# Editing a minibinder against a Paenibacillus carrier domain

The surface covered by the binder was a largely hydrophobic helix face and its neighbouring loops, bordered by acidic side chains. It belonged to a carrier domain-containing protein from Paenibacillus, and the binder was a minibinder of 78 residues.

Target sequence: MSILSTEIEILSKVKEVLVVEEREINLKENLGAIGLDSMKSVQLIVELEELFNISFDDEELMFENFSTIQKITTMVNEKLVSSV

Starting binder: SEEEEREFRELAFKNAVELRRLIKEQLPDAVEEALEALRLVEEVYADDPEQMAEFLSFVVSQPAEEALEILREFVAAQ

Computed backbone of the complex, before any changes:
């Protein structure tokens, strides 16, 4: 469970949700600008929770917290550290 | 106000996540249907985030089968 492995899995899931397989996604670019609207974010969040067996708290469920690969990776890693 | 609208949009977002969690857990065959219904809810209430948040709060408070039926009725009424 390395930080690089988490990032790779997150990137793969984001590409799947956005249906973009050939596009390289920069870790800091705004995902909303490339098609991640609010309902796709809802889908992504639930799929990330299932993929990593984590649960985001209400305070973490803000659209802006999922706006870049870097932010998502940070949040997932923090949840993985918090889970026993 | 702008802050109130943002808060209602955030609440609606959280309710949508909870609803998708509920449907995925208890009615997994209906997840895509629920997502499409949620897109329609967002479209219908685009200019009324308070009503969007209130509607989704009601839906997510129901058992999964009732929540799905409410979404189906919403879709059919449009």
């Amino acid at each position: 469970m390395s930080i690089l492995s988490t990032e790779i899995e997150i990137l793969s899931k984001v590409k799947e949700v956005l249906v973009v397989e050939e596009r390289e996604i920069n870790l800091k670019e705004n995902l909303g600008a490339i098609g991640l609207d609010s309902m796709k974010s809802v889908q992504l969040i639930v799929e990330l929770e299932e993929l990593f067996n984590i649960s985001f708290d209400d305070e973490e469920l803000m659209f802006e917290n999922f706006s870049t690969i870097q932010k998502i990776t940070t949040m997932v890693n923090e949840k993985l550290v918090s889970s026993v | 106000s702008e802050e109130e609208e943002r808060e209602f949009r955030e609440l609606a977002f959280k309710n949508a996540v909870e609803l998708r969690r509920l449907i995925k857990e208890q009615l997994p065959d209906a997840v895509e249907e629920a997502l499409e219904a949620l897109r329609l809810v967002e479209e219908v209430y685009a200019d009324d985030p308070e009503q969007m948040a209130e509607f989704l709060s009601f839906v997510v408070s129901q058992p999964a089968e009732e929540a799905l039926e409410i979404l189906r009725e919403f879709v059919a009424a449009q």

All structures and binding outcomes here were computed, with no affinity measurements behind them.

At the start, the binder's first helix lay across target Val42, Ile45, Val46 and Leu61, while its second helix met the region around target Met39. Each round edited the incumbent, meaning the best design so far, and was judged against it.

## Round 1: Lys24→Tyr

For binder Lys24→Tyr, predicted binding moved downward. The lysine, on the first helix, had rested against target Val46 and formed a salt bridge with Glu50. Tyrosine touched only Glu50, and binder Arg20 took up a salt bridge to that glutamate while leaving target Gln43. A rigid, neutral ring probably fitted this acidic edge less well than a flexible cation. The starting design remained the incumbent.

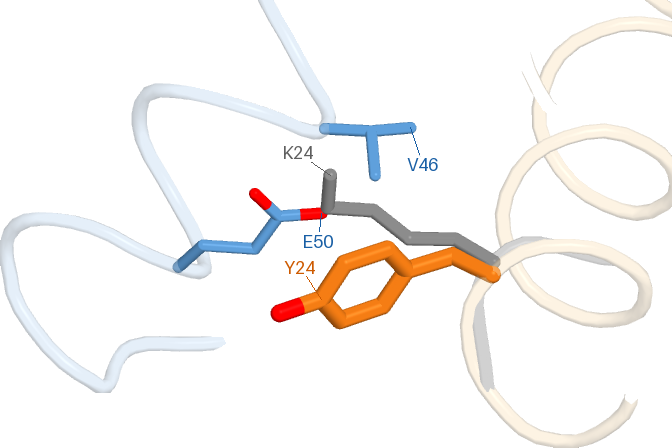
Binder Lys24→Tyr beside target Val46 and Glu50, with the old side chain gray, the new one orange and target residues blue. In every panel, a dashed line is a polar contact in that particular model; the text counts only contacts that most of the models share.

## Round 2: Arg20→Tyr

With Arg20→Tyr introduced, the binder's predicted affinity rose. The arginine, one turn before Lys24, had lain across target Val42, Gln43 and Val46 and paired with Glu47. Tyrosine covered the same patch and replaced the salt bridge with a hydrogen bond. Binder Arg21 also gained contact with target Val46, although binder Lys14 lost touch with target Asp58. The ring plausibly made a better cover for the valines, and the edit was carried forward.

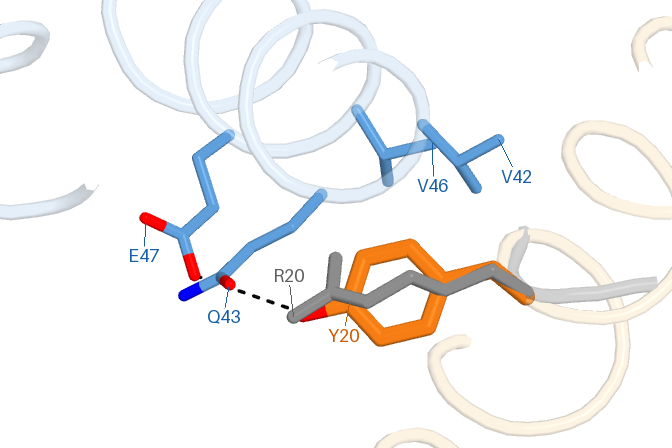
Binder Arg20→Tyr with target Val42, Gln43, Val46 and Glu47.

## Round 3: Ala16→Ser

Modeling suggested that the binder gained affinity upon Ala16→Ser. The alanine, in the first helix, had sat against target Met39 and Val42, which serine only grazed. Binder Lys14 regained target Asp58, and binder Leu38 met target Met39 as binder Glu42 left it. These small shifts did not explain the gain, but Ser16 joined the incumbent.

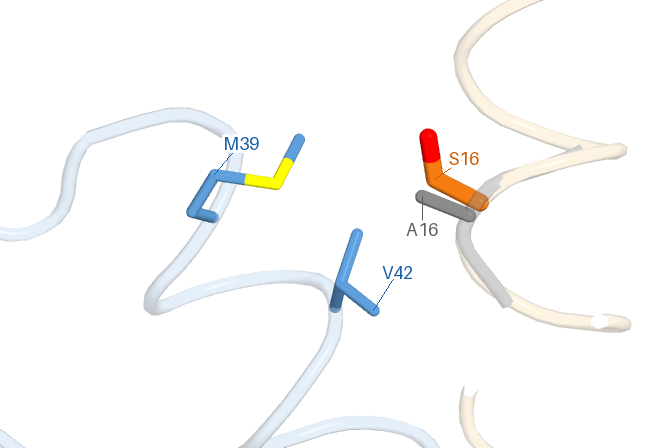
Binder Ala16→Ser near target Met39 and Val42.

## Round 4: Phe13→Leu and Tyr20→Leu

Together, binder Phe13→Leu and Tyr20→Leu seemed to leave predicted affinity about intact. Phe13, on the first helix, had filled a hollow lined by target Ser38, Ser41, Val42, Ile45, Leu61, Met62 and Phe63. Leucine reached only Met62 and Phe63, while Leu20 kept the target valines but lost Gln43. New contacts from binder Glu10 to target Met62 and Phe63, and from binder Ser16 to target Val42, may have compensated. Neither edit was kept.

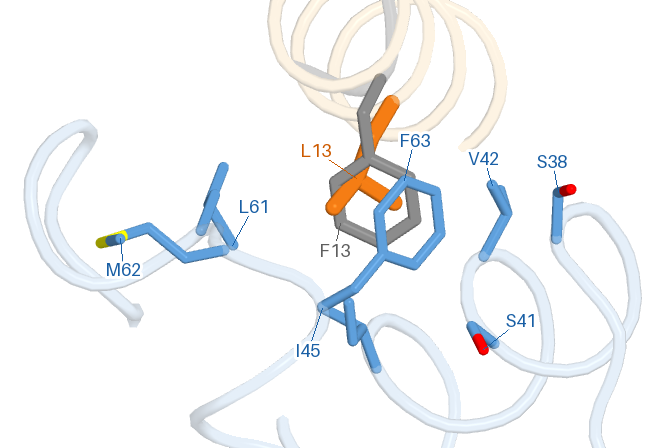
Binder Phe13→Leu with target Ser38, Ser41, Val42, Ile45, Leu61, Met62 and Phe63.

## Round 5: Tyr20→Asn and Lys24→Leu

Binder Tyr20→Asn with Lys24→Leu registered as probably neutral for predicted affinity. Asparagine still touched target Val42 and Val46 but lost Gln43. Leu24 gave up the salt bridge and instead leaned on target Val46 and Glu50. Added nonpolar contact may have offset the losses, though the edits could not be separated. The incumbent stood.

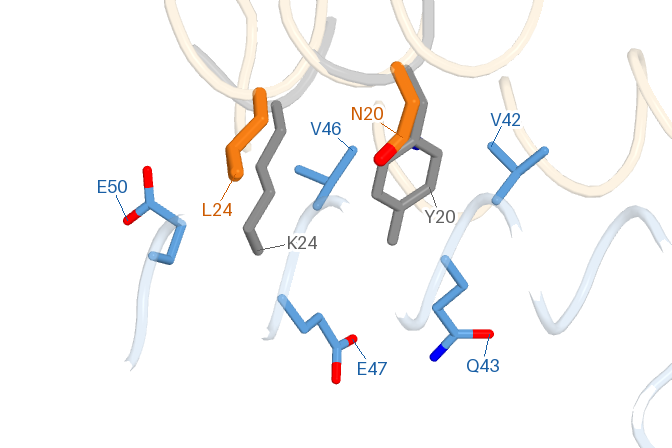
Binder Tyr20→Asn and Lys24→Leu with target Val42, Gln43, Val46, Glu47 and Glu50.

## Round 6: Leu38→Asp and Glu42→Tyr

For binder Leu38→Asp and Glu42→Tyr, both on the second helix, computed binding showed no clear movement. Aspartate touched target Met39, as leucine had. Tyrosine traded the glutamate's hydrogen bond to target Ser38 for contact with Met39. Tolerance of such different chemistry suggested a forgiving rim of the interface. The pair was not retained.

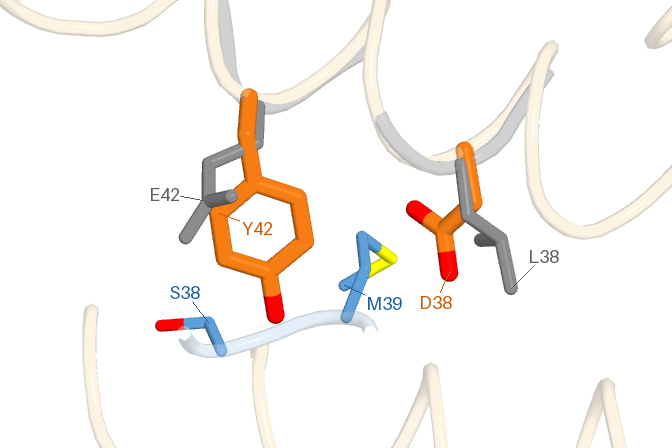
Binder Leu38→Asp and Glu42→Tyr beside target Ser38 and Met39.

## Round 7: Phe13→Ser

With Phe13→Ser in place, the binder's predicted affinity fell sharply. Of the whole hollow that the ring had occupied, serine touched only target Phe63. A small polar group presumably left the hydrophobic lining uncovered, so Phe13 stayed.

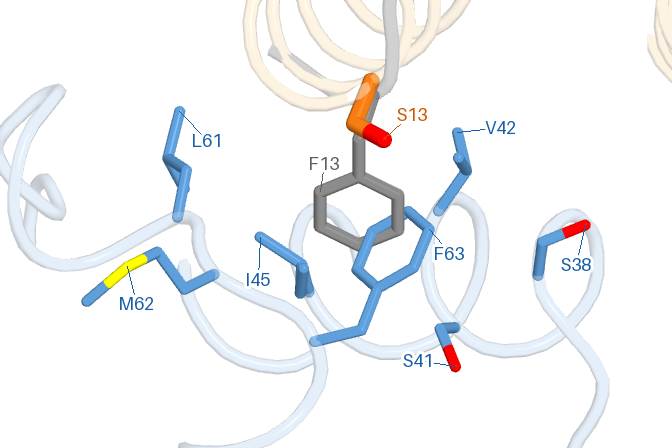
Binder Phe13→Ser with target residues including Val42, Ile45, Leu61 and Phe63.

## Round 8: Lys14→Leu

In the model, the binder roughly retained its affinity upon Lys14→Leu. The lysine, next to Phe13, had touched target Asp58 without a salt bridge. Leucine kept that contact and added target Leu61, so the charge apparently contributed little. With no advantage, the edit was set aside.

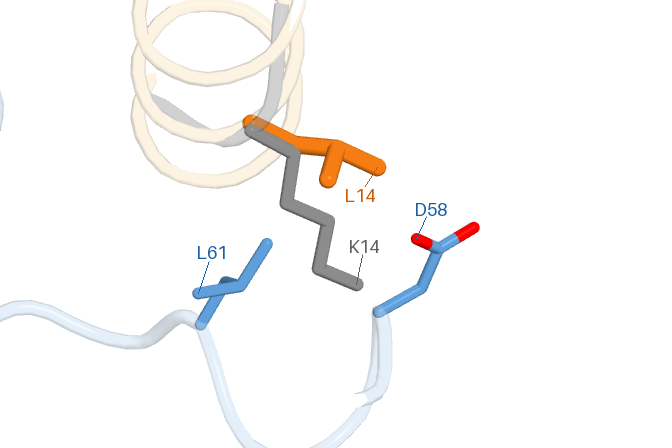
Binder Lys14→Leu beside target Asp58 and Leu61.

## Round 9: Lys14→Ala

Binder Lys14→Ala appeared to leave computed affinity much as it was. Alanine lost target Asp58 and touched Leu61 instead. Neither length nor charge seemed to matter much at this position, and the incumbent was unchanged.

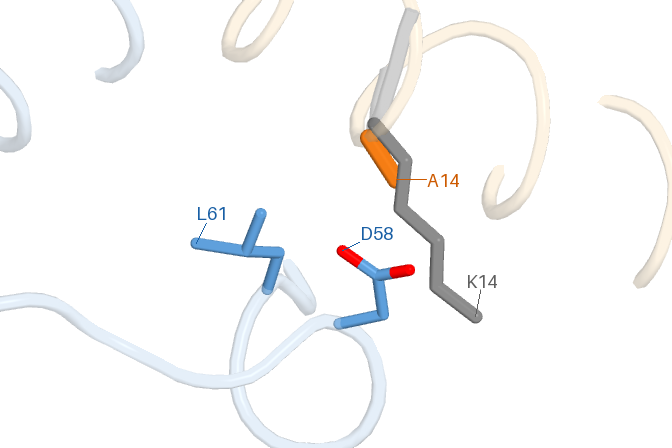
Binder Lys14→Ala beside target Asp58 and Leu61.

## Round 10: Val17→Leu

Binder Val17→Leu was flagged for a large predicted loss of affinity. The valine, a turn beyond Phe13, had nestled among target Val42, Ile45 and Leu61, and leucine touched the same residues. However, binder Phe13 lost target Met62, and binder Arg21 lost its hydrogen bond to the backbone of target Phe56. The longer side chain probably fitted a tight site badly and disturbed its neighbours. Val17 was kept.

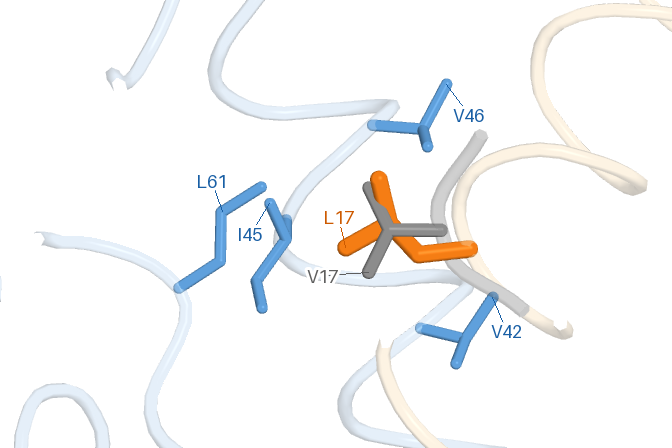
Binder Val17→Leu among target Val42, Ile45, Val46 and Leu61.

## Round 11: Leu35→Phe and Leu38→Val

For binder Leu35→Phe with Leu38→Val, the predicted direction of binding was downward. On the second helix, Leu35 had touched target Gln43, whereas phenylalanine met Met39. Val38 kept contact with that methionine, and binder Glu42 joined it there. Crowding around it was a possible cause, but neither edit could be singled out. Both were dropped.

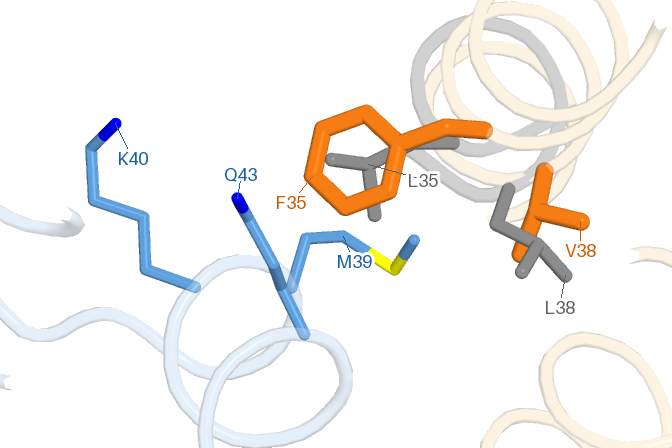
Binder Leu35→Phe and Leu38→Val with target Met39, Lys40 and Gln43.

## Round 12: Phe13→Ala

Once Phe13→Ala was introduced, the binder's modelled affinity fell. Like serine, alanine reached only target Phe63 and left the rest of the hollow vacant. The penalty was milder than with serine, perhaps because a methyl group better suited the nonpolar surroundings. The incumbent held.

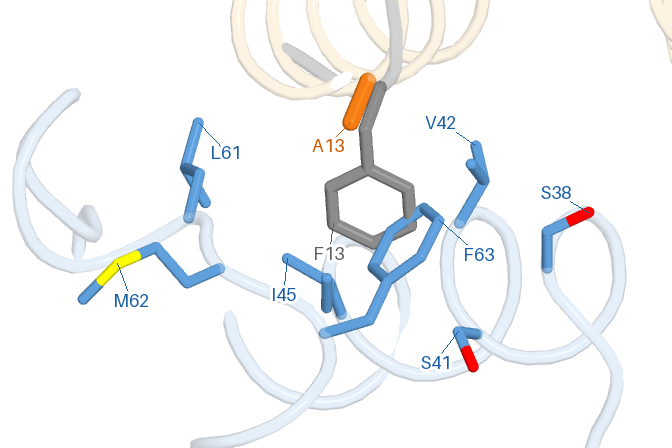
Binder Phe13→Ala with target residues including Val42, Ile45, Leu61 and Phe63.

## Round 13: Val17→Glu

Modeling indicated that the binder lost a great deal of affinity upon Val17→Glu. Glutamate kept target Val42 but left Ile45 and Leu61 for Val46, bringing its charge close to target Glu49. Binder Arg21 again lost its hydrogen bond to the target backbone. Poor fit and charge repulsion probably compounded each other, and the edit was discarded.

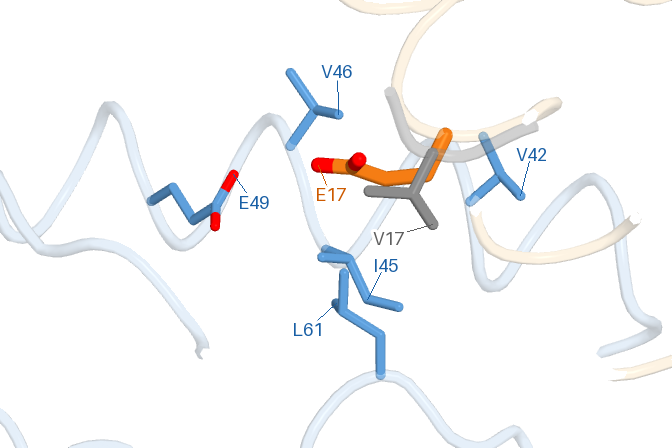
Binder Val17→Glu with target Val42, Ile45, Val46, Glu49 and Leu61.

## Round 14: Phe13→Val

Binder Phe13→Val seemed to diminish predicted affinity. Valine, too, touched only target Phe63. Hydrophobicity alone was apparently insufficient without the reach to occupy the hollow, and Phe13 remained.

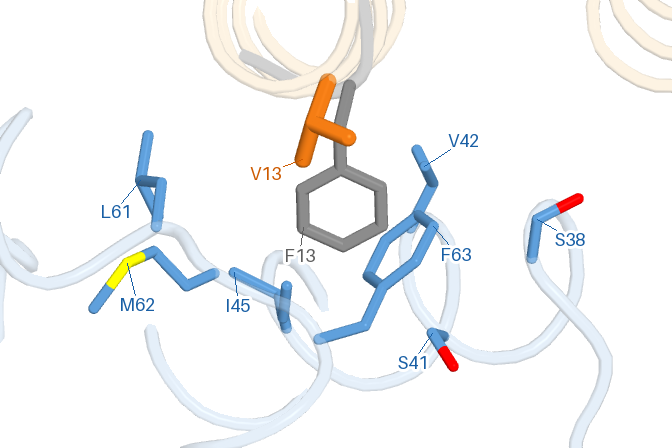
Binder Phe13→Val with target residues including Val42, Ile45, Leu61 and Phe63.

## Round 15: Glu18→Lys and Glu32→Asp

Binder Glu18→Lys with Glu32→Asp came out as a predicted gain in affinity. Glu18, on the first helix, had made no consistent target contact in the incumbent, though in the starting design it had sat near the like charge of target Asp58. Lysine formed a salt bridge with that aspartate. Position 32, on the second helix, had no lasting contact before or after. Elsewhere, binder Lys24 regained target Val46 and binder Leu38 lost target Met39. The new charge pair was a plausible explanation, but neither edit was tested alone. Both were carried forward.

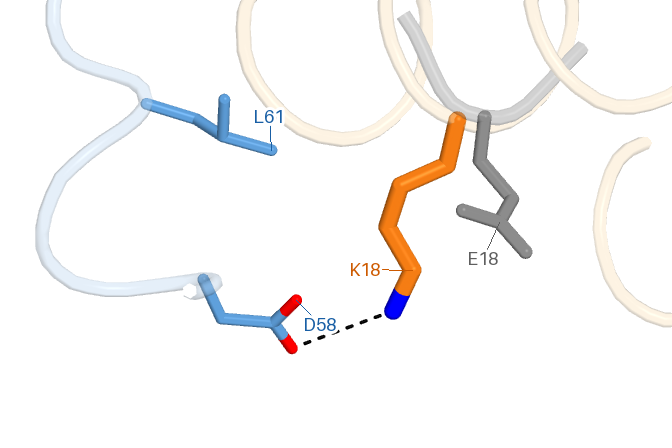
Binder Glu18→Lys beside target Asp58 and Leu61.

## Round 16: Val17→Asn

For binder Val17→Asn, predicted binding went steeply downward. Asparagine still touched target Val42, Ile45 and Leu61, so lost contacts did not account for it. Burying a polar amide against those hydrocarbon side chains was probably costly. The incumbent stayed.

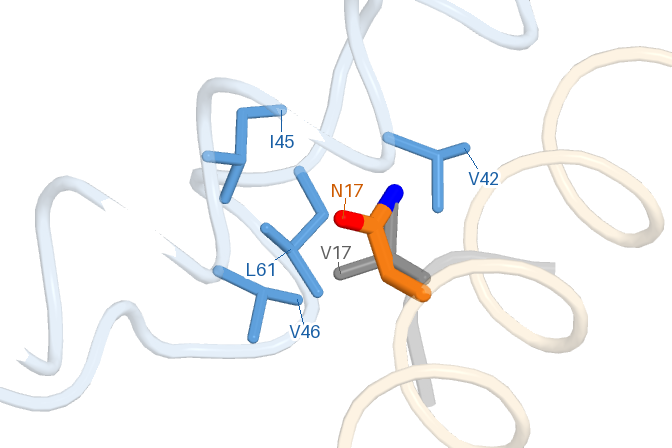
Binder Val17→Asn among target Val42, Ile45, Val46 and Leu61.

## The resulting design

The best design carried Ala16→Ser, Glu18→Lys, Arg20→Tyr and Glu32→Asp. It was predicted to bind far better than the start, and its interface was modelled with confidence.

Final binder: SEEEEREFRELAFKNSVKLYRLIKEQLPDAVDEALEALRLVEEVYADDPEQMAEFLSFVVSQPAEEALEILREFVAAQ

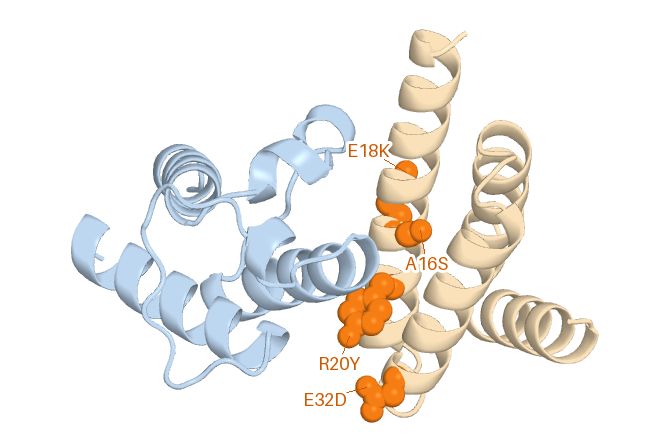
The final complex, with the target pale blue, the binder pale orange and side chains that differ from the start as orange spheres.

## What this target wants

The predictions favored a hydrophobic centre built on binder positions 13 and 17. Position 13 needed a large nonpolar side chain for the hollow between target Val42 and Phe63. Phenylalanine filled it, and leucine was tolerated in a paired edit, but serine, alanine and valine were all penalized. Position 17 was stricter, favoring compact, nonpolar valine against target Val42, Ile45 and Leu61.

Around that centre, the models preferred tyrosine to arginine at binder position 20 and, for unclear reasons, serine to alanine at 16. The best design met the acidic border with cations, pairing binder Lys18, Arg21, Lys24 and Arg39 with target Asp58, Glu49, Glu50 and Asp37, respectively. Binder position 14 was permissive, as were 38 and 42 in one combination.

The predictions argued against tyrosine at binder position 24 and the pairing of Phe35 with Val38, and most strongly against a small polar residue at 13 or a longer, polar or acidic one at 17.